# Nanobody contacts with a plasmid stabilization protein

This site on a plasmid stabilization protein mixes hydrophobic and charged side chains across helices and strands. A binder has to cover nonpolar surface without burying charges that lack a partner. All structures and binding outcomes here are computed, not measured.

Target sequence: MKYRLVYTHRAIRDIDALELKVKQRIGKTLLRYESDPLKYAEPLKQSELGSYRFRIGDYRVIFDLEGVQIVVLRVGHRREIYKR

Starting nanobody: EVQLVESGGRLVRTGGSLRLSCAASGSISDFSRIGWFRQAPGKEREVVALIDSIFDYTWHADFVKGRFTISRDNAKNTVYLQMNSLKPEDTAVYYCAARYFGSSPQYWGQGTQVTVSS

The two are predicted to dock like this:
């Protein structure tokens, strides 16, 4: 089954705020994860942010799975992304 | 609906060079990702190189690293694949493919044949 990354408006704003080297690292890692997202995902149990996360260094990518779509909801530093 | 038209594929000798072009009917600045894929007879289609505008990076597969370079010319609305040091193993139909932001489907060109002779 081929998965496809898609991005919410909030996720795009999150990504746009990242420093360039961080942005590129996250993007290249997500390219690798796209083919089998559940292999790399951790479920989130008590979070209003989303259902799953990827860990990429000190950064987190929060997403839902909707069929073959990996719906990226949030991207941010681990110390900031869970606030509120 | 965007149309992608590849051109530039032809027969070249081992060690030769070739530049493929992908002309887009829509603005290439609107694509979140655009790139090149290839398919040799009897093999699965594989990604060769990408430009990602969400995360602002270019990427090349390990099997072409150092030999192929993806680039774009926004004024000409065209994406290129410069192919150097060609090997017989590079023989394939090369496809341009692109995505818009959000959940849009991936669009494909018709492909252009590259053949590398010994």

Numbering is sequential along each chain, with no antibody scheme. Initially, nanobody CDR2 residues Ile54, Phe55 and Tyr57 lie against the target's helices and Tyr7, while its Leu50 and Trp59 cover target Leu31. Nanobody Arg33 and Arg99 form salt bridges with target Glu34. Each round mutates the working design, the best nanobody so far.

## Round 1: position 54

The isoleucine 54 to glutamate variant is predicted to be a far weaker binder than the starting design. Ile54 contacts target Tyr7, Ile12 and Ile15, whereas the variant cannot be placed reliably. Burying a carboxylate there is probably costly, and isoleucine stays.

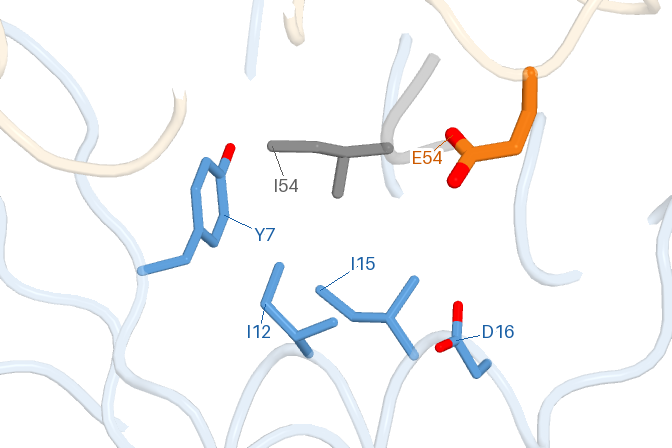
Isoleucine 54 (gray) to glutamate (orange), overlaid on the earlier pose, with target Tyr7, Ile12, Ile15 and Asp16 in blue. The close-ups each come from a single predicted structure, whose polar contacts are dashed; the text counts only contacts that most of the models share.

## Round 2: position 54

Modelling estimates that isoleucine 54 to valine boosts binding. Valine, one carbon smaller, meets the same target residues, Tyr7, Ile12 and Ile15, so the contacts do not explain the gain. Val54 enters the working design.

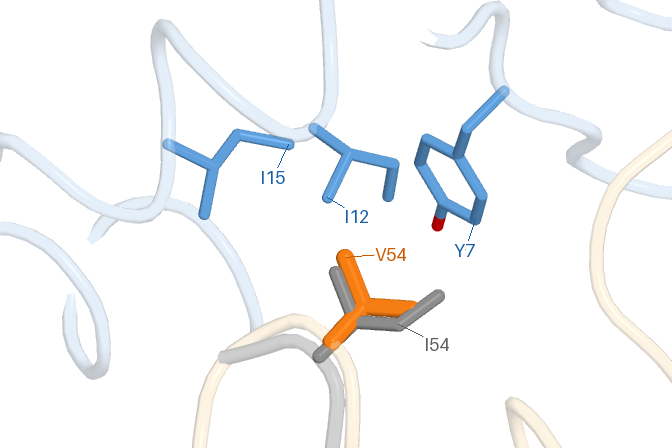
Isoleucine 54 to valine, beside target Tyr7, Ile12 and Ile15.

## Round 3: position 33

With arginine 33 to lysine, predicted engagement with the target fades. Both CDR1 side chains form a salt bridge with target Glu34, so charge alone cannot account for the loss. Arginine's broad guanidinium group may meet the carboxylate with better geometry, and Arg33 is retained.

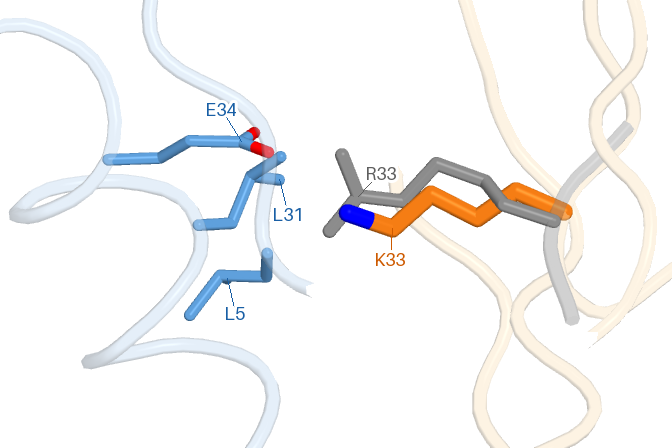
Arginine 33 to lysine, near target Leu5, Leu31 and Glu34.

## Round 4: position 55

Phenylalanine 55 to tryptophan has essentially no effect on predicted binding. Both rings contact target Tyr7, Ile15, Lys23, Ile26, Gly27 and Leu30. Tryptophan also reaches target Val75 and hydrogen bonds to Tyr7, but nanobody Asp56 loses its packing against target Lys23. These changes may cancel, and Phe55 stays.

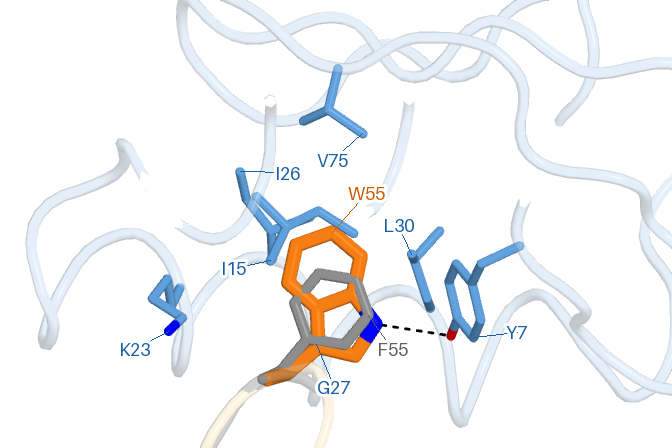
Phenylalanine 55 to tryptophan, among target Tyr7, Ile15, Lys23, Leu30 and Val75.

## Round 5: position 58

Threonine 58 to isoleucine brings no appreciable change in computed affinity. Either CDR2 residue only grazes target Lys28, so the extra hydrophobic surface presumably has little to cover. The mutation is dropped.

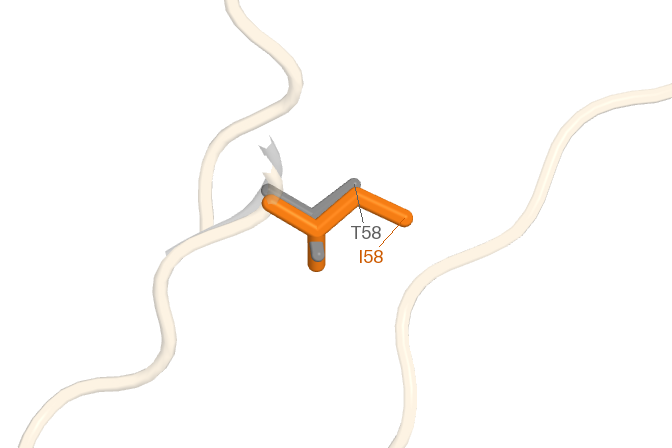
Threonine 58 to isoleucine, with no target residue close enough to draw.

## Round 6: positions 57 and 102

Tyrosine 57 to phenylalanine, together with glycine 102 to serine, yields a predicted affinity gain. The ring loses its hydrogen bond to the target's Gly27 backbone, still rests on Gln24, Gly27 and Lys28, and adds Leu31.

In CDR3, Gly102 brushes target Val6 and Tyr7, and Ser102 only Val6. Nanobody Phe101 gains a backbone-to-backbone hydrogen bond with target Tyr7. Both mutations are carried forward, though neither can be credited alone.

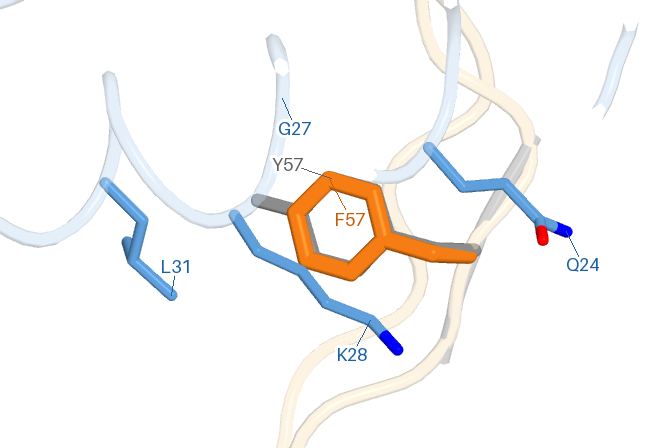
Tyrosine 57 to phenylalanine, beside target Gln24, Gly27, Lys28 and Leu31.

## Round 7: position 54

The valine 54 to isoleucine variant, set against the working design, is predicted to be an equivalent binder. Contacts with target Tyr7, Ile12 and Ile15 persist. Valine stays, although its earlier advantage appears to depend on the surrounding sequence.

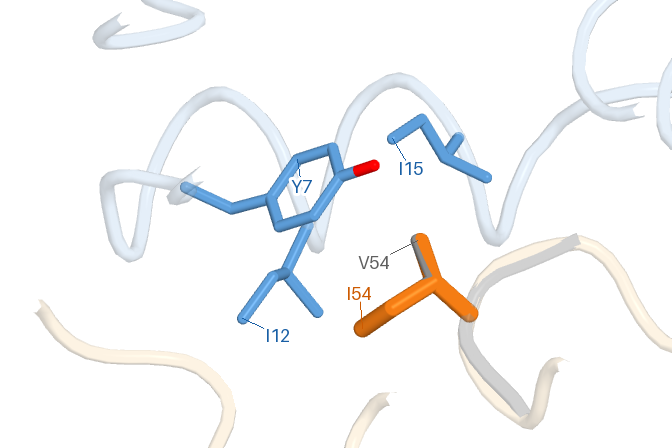
Valine 54 to isoleucine, beside target Tyr7, Ile12 and Ile15.

## Round 8: position 101

Our model estimates that phenylalanine 101 to proline strengthens binding. This CDR3 position gives up contact with target Ile12 but keeps its backbone hydrogen bond to Tyr7. Proline has no amide hydrogen, yet its carbonyl can still accept such a bond, and its ring may hold the loop in a suitable shape. Pro101 is adopted.

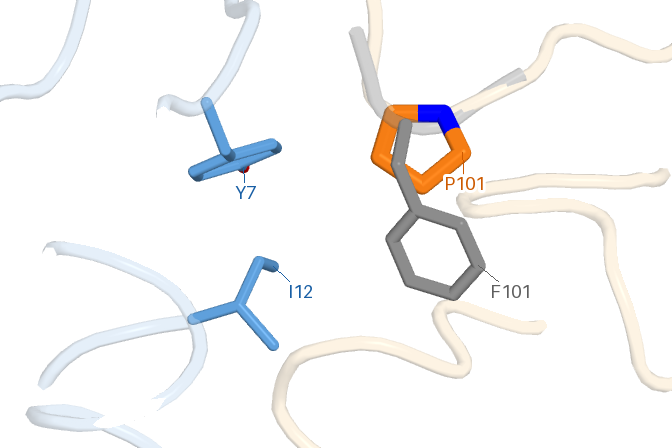
Phenylalanine 101 to proline, near target Tyr7 and Ile12.

## Round 9: position 56

With aspartate 56 to glutamate, engagement is expected to remain steady. Both CDR2 acids lie against target Lys23, form a salt bridge with it and make a backbone hydrogen bond to Gln24. The longer glutamate also touches target Leu20, without evident benefit, so Asp56 stays.

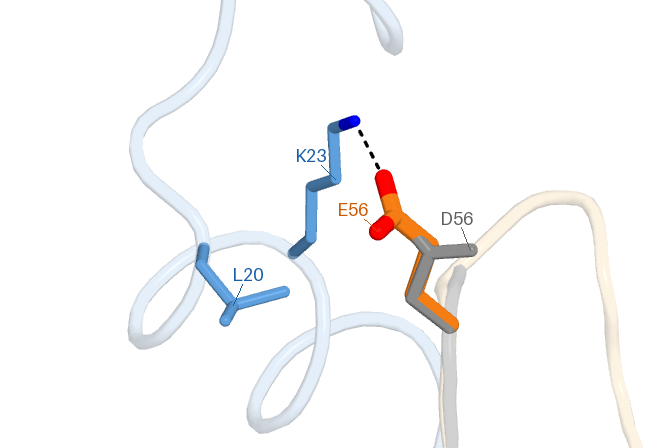
Aspartate 56 to glutamate, beside target Leu20 and Lys23.

## Round 10: positions 54 and 105

Valine 54 to leucine, combined with proline 105 to glycine, leaves predicted binding about the same. Leucine covers target Tyr7, Ile12 and Ile15 as valine does, and CDR3 position 105 only skims target Arg4 either way.

Nanobody Asp56 and Pro101 newly touch target Leu20 and Ile12, respectively, and nanobody Ser102 hydrogen bonds to the target's Tyr7 backbone. These additions bring no net advantage, and neither mutation is kept.

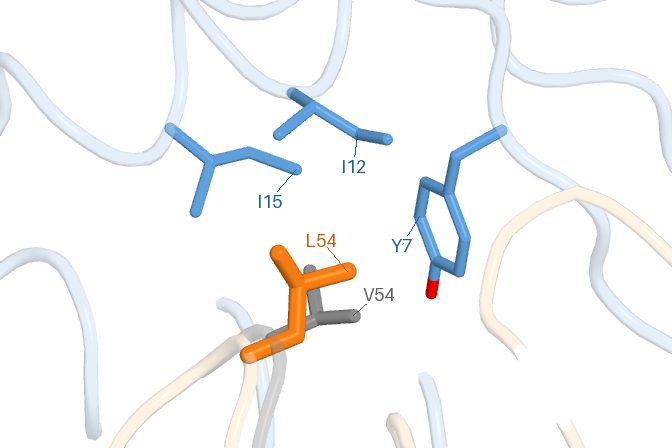
Valine 54 to leucine, beside target Tyr7, Ile12 and Ile15.

## Round 11: position 57

Phenylalanine 57 to tyrosine shows no real change in computed affinity. The hydrogen bond to the target's Gly27 backbone returns and the Leu31 contact goes, apparently an even trade. This hints that Ser102 contributed in round 6, although position 101 has since changed. Phe57 remains.

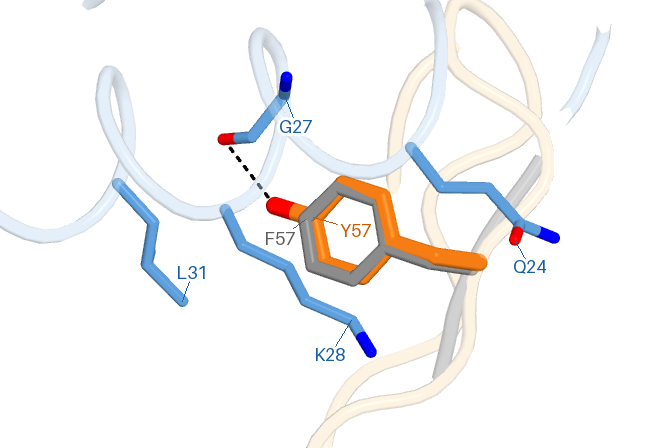
Phenylalanine 57 to tyrosine, beside target Gln24, Gly27, Lys28 and Leu31.

## Round 12: position 57

Phenylalanine 57 to glutamate leads to a large predicted affinity loss. The ring spans target Gln24, Gly27, Lys28 and Leu31, while the variant has no dependable binding pose. Glycine leaves the helix surface open, which probably suits a flat ring better than a carboxylate, even with a lysine nearby. Phe57 is kept.

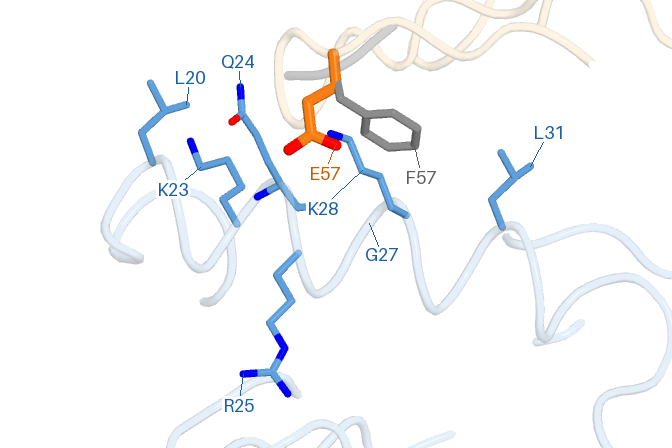
Phenylalanine 57 to glutamate, overlaid on the earlier pose near target Gln24, Gly27, Lys28 and Leu31.

## Round 13: positions 54 and 104

The variant combining valine 54 to glutamate with serine 104 to proline is modelled as a weaker binder than the working design. Glu54 retains contact with target Tyr7 but loses Ile12 and Ile15.

In CDR3, Ser104 hardly reaches target Arg4, whereas Pro104 makes a backbone hydrogen bond to it and contacts target Gln69. Nanobody Ser102 also bonds to the target's Tyr7 backbone. Round 1 makes glutamate the likelier cause, but this pair does not isolate it. Both mutations are discarded.

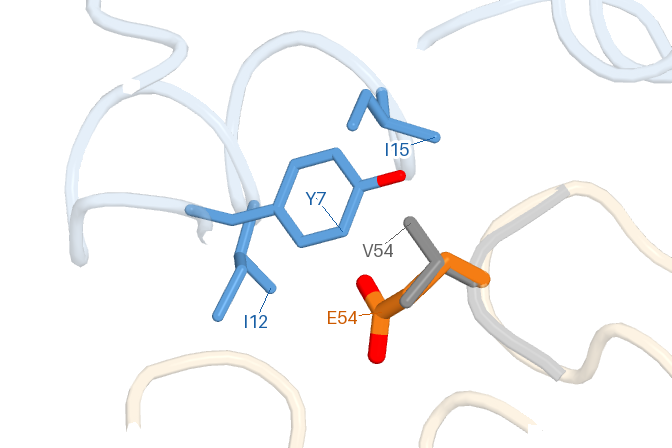
Valine 54 to glutamate, near target Tyr7, Ile12 and Ile15.

## Round 14: positions 55 and 103

Modelling estimates that phenylalanine 55 to histidine, with serine 103 to tryptophan, greatly diminishes binding. Of phenylalanine's target contacts, the more polar histidine keeps only Tyr7. CDR3 position 103 exchanges glancing contact with target Val6 and Gln69 for packing against Glu48.

The nanobody shifts, its Val54 leaving target Ile12 and its Asp56 losing both packing and the salt bridge with target Lys23. Either mutation could drive this, and neither is retained.

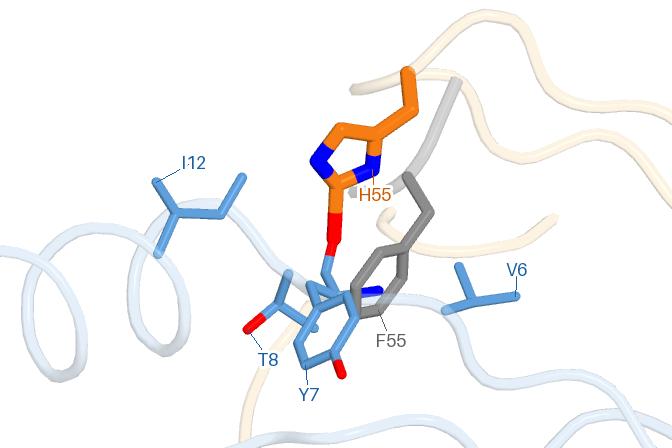
Phenylalanine 55 to histidine, with the earlier binder overlaid on the new pose near target Val6, Tyr7, Thr8 and Ile12.

## Round 15: position 55

Phenylalanine 55 to proline sharply weakens predicted binding. No credible pose emerges for the variant. Proline probably cannot fill the space between target Tyr7, Ile15, Ile26 and Leu30, and it may also distort CDR2. Phe55 stays.

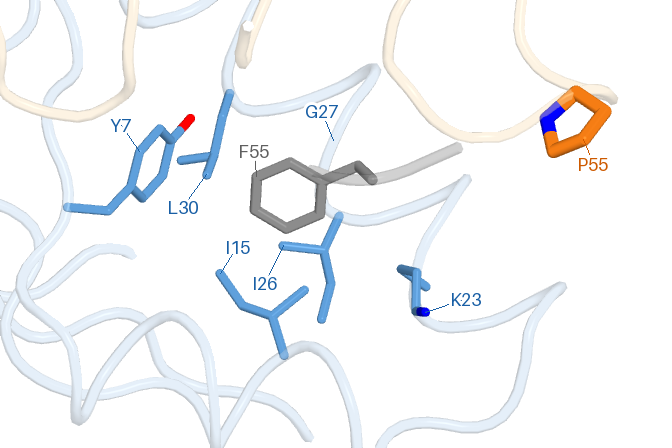
Phenylalanine 55 to proline, overlaid on the earlier pose among target Tyr7, Ile15, Ile26 and Leu30.

## Round 16: position 104

Serine 104 to proline gives essentially unchanged computed affinity. A marginal contact with target Arg4 again becomes a backbone hydrogen bond, proline touches target Gln69, and nanobody Ser102 bonds to the target's Tyr7 backbone. The mutation is not kept, but its neutrality points to Glu54 as the cause of the loss in round 13.

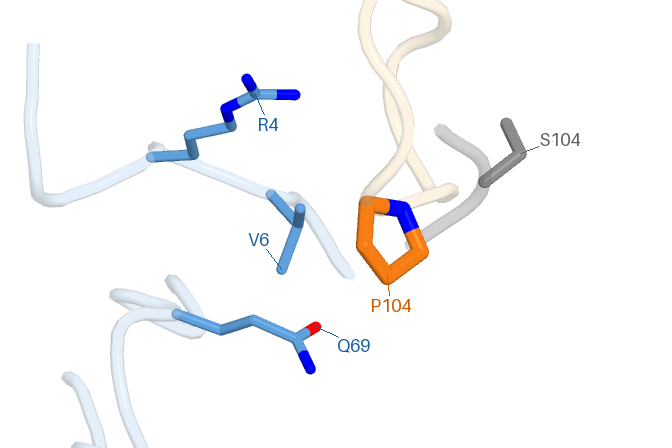
Serine 104 to proline, near target Arg4, Val6 and Gln69.

## The resulting design

The best design dates from round 8 and carries isoleucine 54 to valine, tyrosine 57 to phenylalanine, phenylalanine 101 to proline and glycine 102 to serine. It is predicted to bind far better than the start, with a confidently modelled interface.

Final sequence: EVQLVESGGRLVRTGGSLRLSCAASGSISDFSRIGWFRQAPGKEREVVALIDSVFDFTWHADFVKGRFTISRDNAKNTVYLQMNSLKPEDTAVYYCAARYPSSSPQYWGQGTQVTVSS

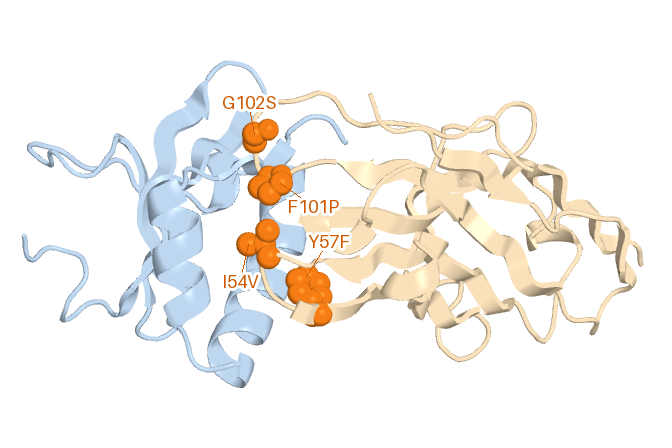
The final complex, with the target pale blue, the nanobody pale orange and its changed side chains as orange spheres.

## What the predictions favor

The predictions favor a hydrophobic CDR2 core. Nanobody position 54 suits valine, isoleucine or leucine against target Tyr7, Ile12 and Ile15. Nanobody position 55 suits phenylalanine or tryptophan between the target's strand and helices, and position 57 suits phenylalanine or tyrosine over target Gly27.

Around this core, they favor arginine over lysine at nanobody position 33, facing target Glu34, and accept either acid at 56, facing target Lys23. In CDR3 they favor Pro101, alongside Ser102, with a backbone hydrogen bond to target Tyr7. Nanobody Leu50, Trp59 and Arg99 also make contacts but remain untested.

The modelling argues against glutamate at nanobody positions 54 and 57, proline at 55, and the pairing of His55 with Trp103. Extra contacts at the rim, such as those from Glu56 or Pro104, do not by themselves improve predicted binding.